Shaping a nanobody against an Achromobacter adhesin

An arginine on a helix near the end of the target chain marks one side of a site otherwise built largely from strands and loops. The target is a surface-adhesin E family protein from Achromobacter, possibly a single domain of it, and the binder is a 113-residue nanobody.

Target sequence: MKGRKTIGAILLLAGSSAFATDWVELGSTERMTISIGVDQATRSGDTVVAFFRTDYSPAMTSSDSPPYDRSQIEIRVNCADLSMRAVETTYFMNERAIGSKPLTKSDEHFVLRSVGYRIERLAC

Starting nanobody: DVQLQASGGGSVQAGGSLRLSCVASQNISDFFSMGWYRQVPGSQRERVALILGDLKFYAGSVEGRFTISRDNAKNSIYLQMNNLKPEDSAVYYCRAAVNGVYWGQGTQVTVSS

Structure prediction before any mutation:
Amino acid sequence: MKGRKTIGAILLLAGSSAFATDWVELGSTERMTISIGVDQATRSGDTVVAFFRTDYSPAMTSSDSPPYDRSQIEIRVNCADLSMRAVETTYFMNERAIGSKPLTKSDEHFVLRSVGYRIERLAC
Amino acid sequence: DVQLQASGGGSVQAGGSLRLSCVASQNISDFFSMGWYRQVPGSQRERVALILGDLKFYAGSVEGRFTISRDNAKNSIYLQMNNLKPEDSAVYYCRAAVNGVYWGQGTQVTVSS
């Protein structure tokens, strides 16, 4: 019986999103903490897809989205030139996913600045 | 599919040392992360030590006593555990993340007072 089904966190997404997947804190400011997921990554050639999490206290508010206290960010890293870009972000409020959309410019800048100087050591 | 085989567990007196080994079935140089987790019956597994990329992270309870290392030529990681305490007694598991998450079989560590 080798036909492996899609085993993993997918079945655990029913109801409680964002399970306490294993995250390592990389750094924080007074209002934001960024962590990297240790169990959610793919690699293909020089490209690594890694997941980052930003926690906000207090929750972020903006005129064009509901409030959120957490974002989980898919980032593509090119290990040949050490470039990185945000691909997709899921926003949360009180552990509940509230939507998925591209990062705001300020959130993207914060993530890139927080991890960019060490991305080679983190993902490559 | 990656297979991980952990070994090196055993019984020691408090203050003693053990070295755990974990051998992967394939080249680990491209693995995103590898690490050691431990579990006592009735509790969740806890991360003990982690190599993520070129960086190392430790649980606060073991920092300064445990050292994780990697030998890419042997497709292995190790956990050197020094100054062991009874609360370090647990089943220790090797874990790898590379296009998925893989766990090894546990190896028992028992520390006597």

Numbering is sequential along each chain, with no antibody scheme. Every structure and outcome here is computed rather than measured.

That arginine, target R121, starts in a salt bridge with binder D54 in CDR2, the second of three binding loops. Binder F32, L50, L52, L55 and F57 cover a hydrophobic patch that includes target V24, I36, V38 and L122, while binder R47 and R95 pair with target D22 and D39, respectively. Each trial modifies the best design so far, called the template.

1. Problem: Does D54->S + F57->R + R95->K bind less well than the starting template? Solution: No, it is predicted to bind better and becomes the template. In CDR3, binder K95 gives up arginine's hydrogen bond to the target V38 backbone but bridges both target D22 and D39. Binder S54 trades its salt bridge for hydrogen bonds to target R121, and binder R57 stays against target V24, now joined by binder L50. The double salt bridge may help, but its share is not isolated.

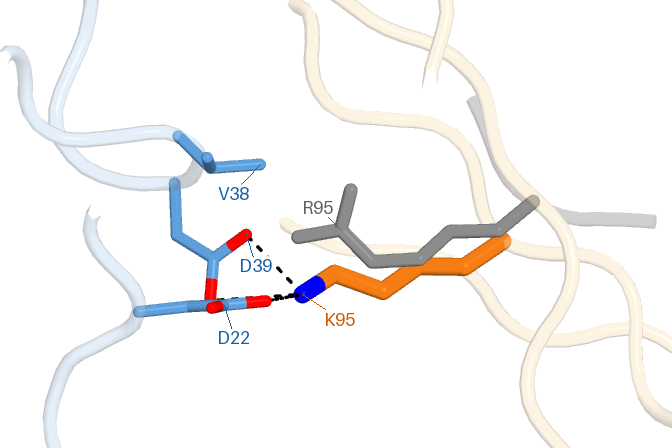
R95->K near target D22, V38 and D39, with the old side chain gray, the new one orange and target residues blue. Only one of the repeated predictions is pictured each time, with dashes for its possible hydrogen bonds; the text goes by what most predictions agree on, which may be fewer bonds.

2. Problem: Would D30->T be preferred over the template? Solution: No, predicted binding is about the same, so the template stays. In CDR1, binder D30 has a backbone hydrogen bond with target R43, which threonine only grazes. That bond seems to contribute little.

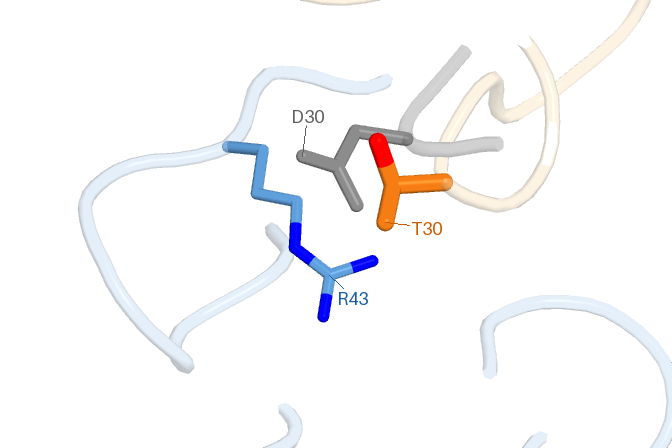
D30->T beside target R43.

3. Problem: Does G53->Y + L55->F + V101->I favor or disfavor binding? Solution: It disfavors predicted binding and is dropped. Binder Y53 lies against target R121 through C124, and binder I101 keeps the contact with target D39. Binder F55 meets target L26, whereas leucine covers target V24 and L122. Leaving that patch or replacing glycine may outweigh the added contacts, including new ones from binder D30 and N99.

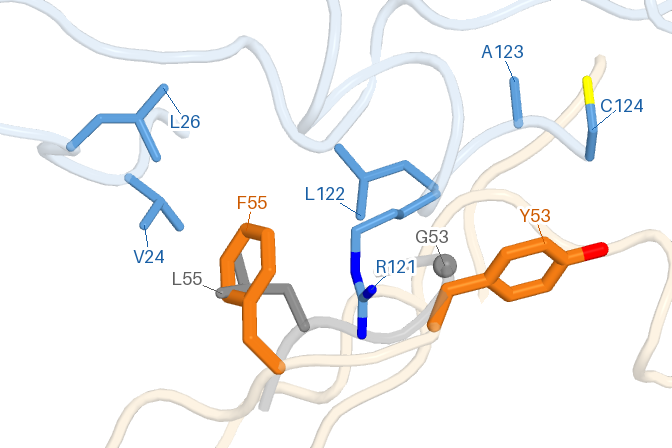
G53->Y + L55->F with target V24, L26 and R121 through C124.

4. Problem: Does N99->G weaken or strengthen the association? Solution: It weakens the modelled association, so N99 stays. This CDR3 asparagine hydrogen-bonds to the target R43 backbone, while glycine merely brushes target A41, T42 and R43. Removing the side chain probably costs an anchor and loosens the loop.

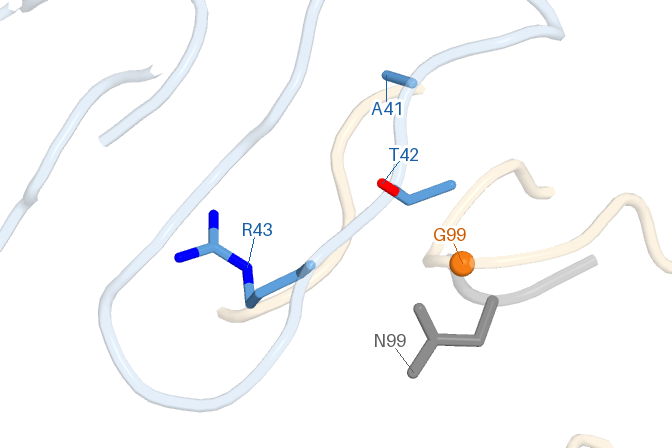
N99->G near target A41, T42 and R43.

5. Problem: Is S54->D likely to reinforce the interaction? Solution: Yes, predicted binding improves, and this becomes the template. Restoring aspartate exchanges serine's hydrogen bonds for the salt bridge to target R121, and binder N99 gains contact with target T42. A negative charge appears to suit that arginine, which suggests the first trial's gain comes from one or both of its other substitutions.

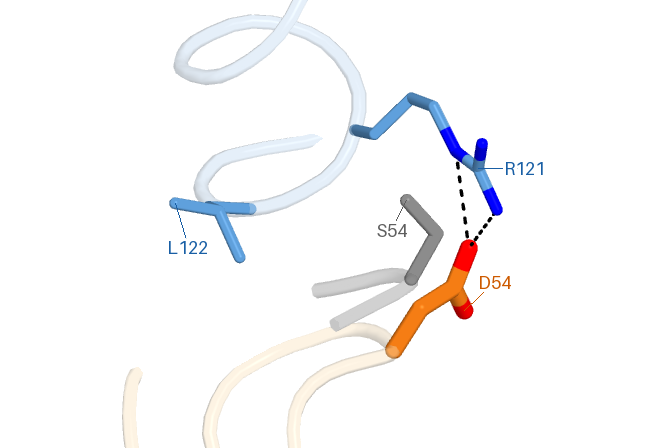
S54->D beside target R121 and L122.

6. Problem: Does L55->Y + N99->G + V101->L loosen or tighten the binder's grip? Solution: The predicted grip is far looser, and the template stands. In the template, binder L55 touches target V24 and L122, binder N99 holds target A41 through R43, and binder V101 meets target D39. The variant cannot be placed reliably. N99->G, unfavorable alone, probably contributes.

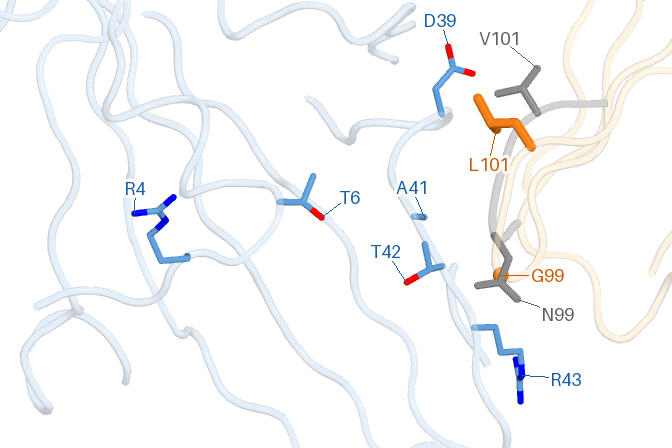
N99->G + V101->L with target D39 and A41 through R43.

7. Problem: Does L52->I bind less well than the template? Solution: No, it is predicted to bind better and is carried forward. In CDR2, leucine touches target I36, V38 and L122, while isoleucine keeps only L122. Binder D54 gains packing against target R121, and binder N99 loses packing against target R43. These contacts do not readily explain the gain, though isoleucine's branch near the backbone might steady the loop.

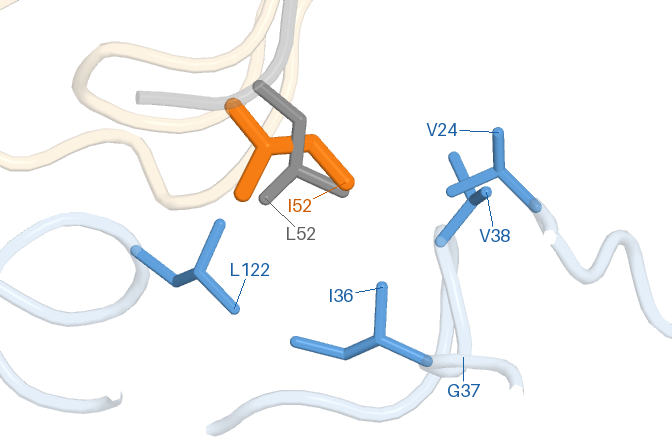
L52->I among target V24, I36, V38 and L122.

8. Problem: Would D54->H + R57->D + A97->H be preferred for engaging the target? Solution: No, the template is predicted to bind far better, and the variant's placement is uncertain. Binder D54 had paired with target R121, binder R57 had held target V24 and the E25 backbone, and binder A97 had rested on target D39. A lost salt bridge, a reversed charge and crowding are all plausible causes.

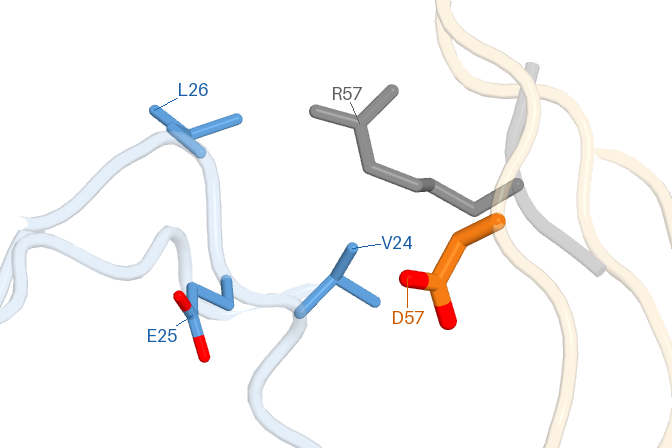
R57->D beside target V24, E25 and L26.

9. Problem: Is S33->W + V98->I + N99->G favorable or unfavorable for binding? Solution: It is predicted to be strongly unfavorable and is discarded. In the template, binder S33 and N99 hydrogen-bond to the target backbone, and binder V98 sits against target T42 and R43. No dependable complex emerges for the variant, perhaps because two small polar anchors go at once.

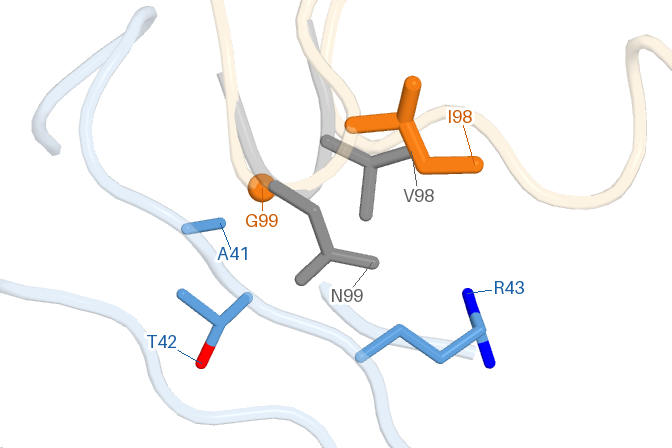
V98->I + N99->G near target A41, T42 and R43, overlaid on the template's pose.

10. Problem: Does S29->F + K95->H + Y102->D weaken or strengthen the association? Solution: It greatly weakens the computed association, leaving no trustworthy arrangement, and the template stays. Binder S29 and Y102 have little or no target contact, but binder K95 bridges target D22 and D39. Histidine, shorter and mostly uncharged, is a natural suspect, although the other substitutions may matter too.

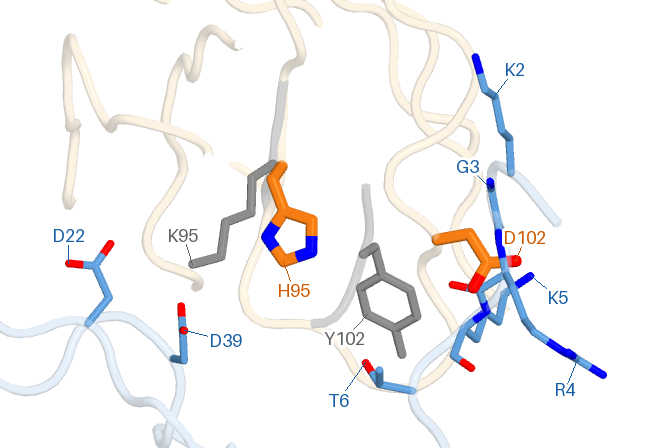
K95->H + Y102->D with target K2 through T6, D22 and D39, overlaid on the template's pose.

11. Problem: Is D30->L + R57->Y + N99->M likely to reinforce the interaction? Solution: No, it is predicted to undermine it severely and is set aside. Binder D30 and N99 had hydrogen-bonded with target R43, and binder R57 with target E25. The variant's contacts are unresolved, but methionine's side chain cannot reproduce asparagine's hydrogen bonding, which may be part of the cost.

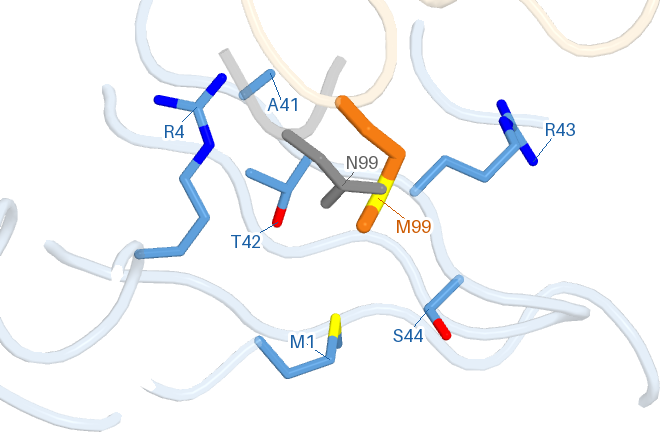
N99->M beside target A41 through S44.

12. Problem: Does V98->W loosen or tighten the grip? Solution: The modelled grip is much looser, so V98 stays. In CDR3, valine rests on target T42 and R43, while tryptophan keeps only R43. Binder D30 also loses its hydrogen bond with target R43, and binder F32 and D54 lose packing against target A50 and R121. The bulky ring may shift the wider interface.

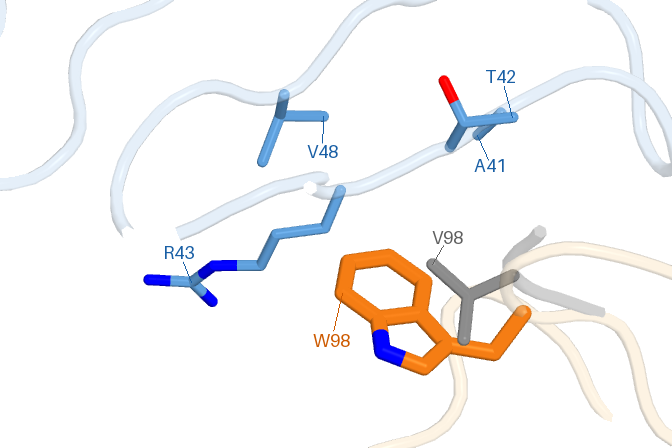
V98->W with target A41, T42, R43 and V48.

13. Problem: Does G53->D bind less well than the template? Solution: Yes, far less well in the prediction, so glycine stays. Binder G53 only skims target R121 and L122, and the variant finds no reliable position despite that nearby positive charge. CDR2 may depend on glycine's small size or backbone freedom.

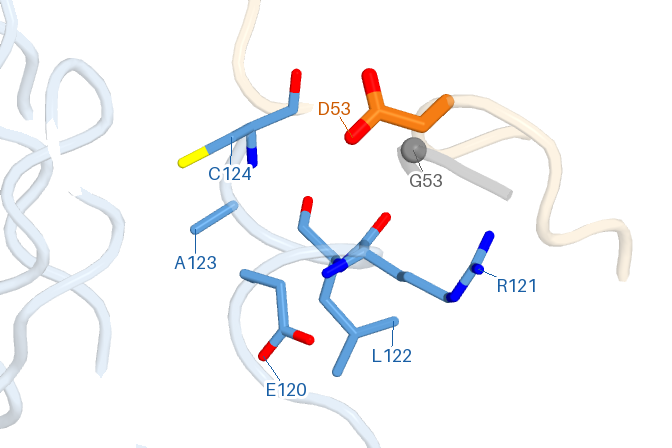
G53->D beside target E120 through C124, overlaid on the template's pose.

14. Problem: Would F32->S + I52->V + G53->F be preferred over the template? Solution: No, the template has far better predicted binding and is kept. Binder F32 nestles among target I36, A41, V48, A50 and A123, and binder I52 touches target L122. The variant's geometry is uncertain, but serine could hardly fill that hydrophobic hollow, and replacing G53 probably adds to the cost.

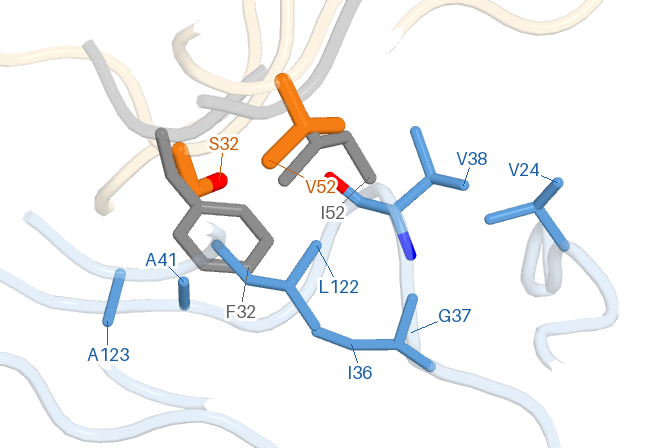
F32->S + I52->V with target I36, A41, L122 and A123, overlaid on the template's pose.

15. Problem: Does G100->W favor or disfavor binding? Solution: It heavily disfavors predicted binding and is not kept. Binder G100 has no lasting target contact, and the variant has no dependable placement, so contacts cannot explain the result. CDR3 may need glycine here to turn.

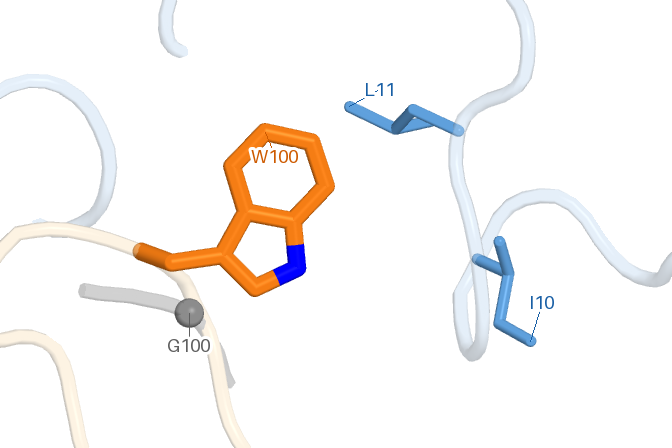
G100->W with target I10 and L11.

16. Problem: Does K95->N weaken or strengthen the association? Solution: It sharply weakens the predicted association, with no convincing complex, so lysine stays. Short, neutral asparagine cannot form binder K95's salt bridges with target D22 and D39. This lone substitution supports a need for positive charge here.

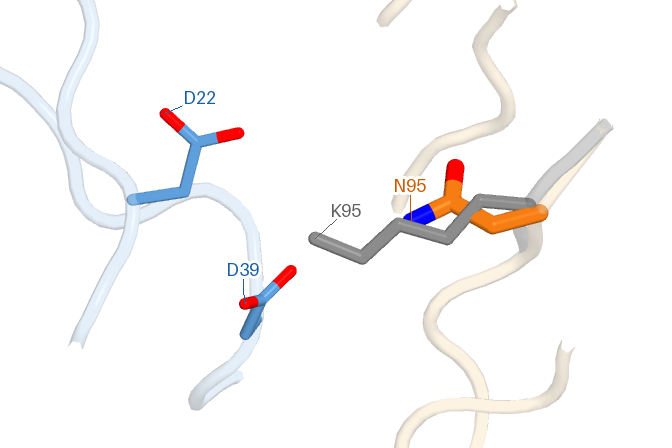
K95->N near target D22 and D39, overlaid on the template's pose.

The best design is the template from trial 7. It carries L52->I + F57->R + R95->K and is predicted to bind far better than the start, with a confidently modelled interface.

Final nanobody: DVQLQASGGGSVQAGGSLRLSCVASQNISDFFSMGWYRQVPGSQRERVALIIGDLKRYAGSVEGRFTISRDNAKNSIYLQMNNLKPEDSAVYYCKAAVNGVYWGQGTQVTVSS

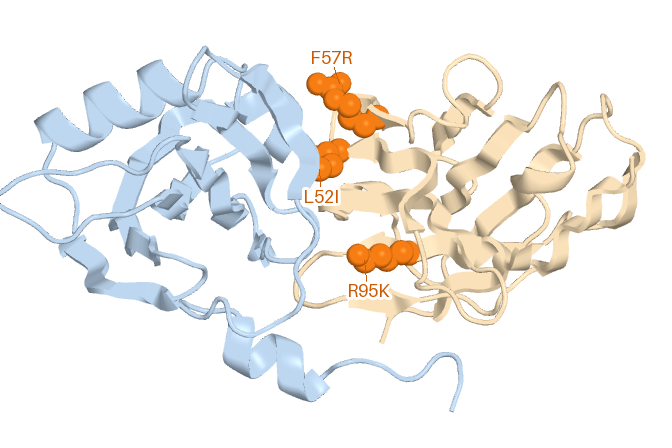
The final complex, with the target pale blue, the binder pale orange and side chains that differ from the start as orange spheres.

The predictions favor matched charges: binder K95 between target D22 and D39, and binder D54 against target R121. Framework Y37 and R47 of the binder also engage target D22, though neither is varied. On the hydrophobic patch, the favored design keeps aromatic F32 and aliphatic L50 and L55, with isoleucine preferred to leucine at binder position 52. Along the target backbone it uses the polar side chains of binder S33, R57 and N99, of which only N99 is tested alone. Compact binder V98 suits target T42 and R43.

The predictions argue against removing those charges, stripping the amide from binder N99, placing a bulky ring at binder position 98, or replacing binder G53 and G100, however little those glycines touch the target.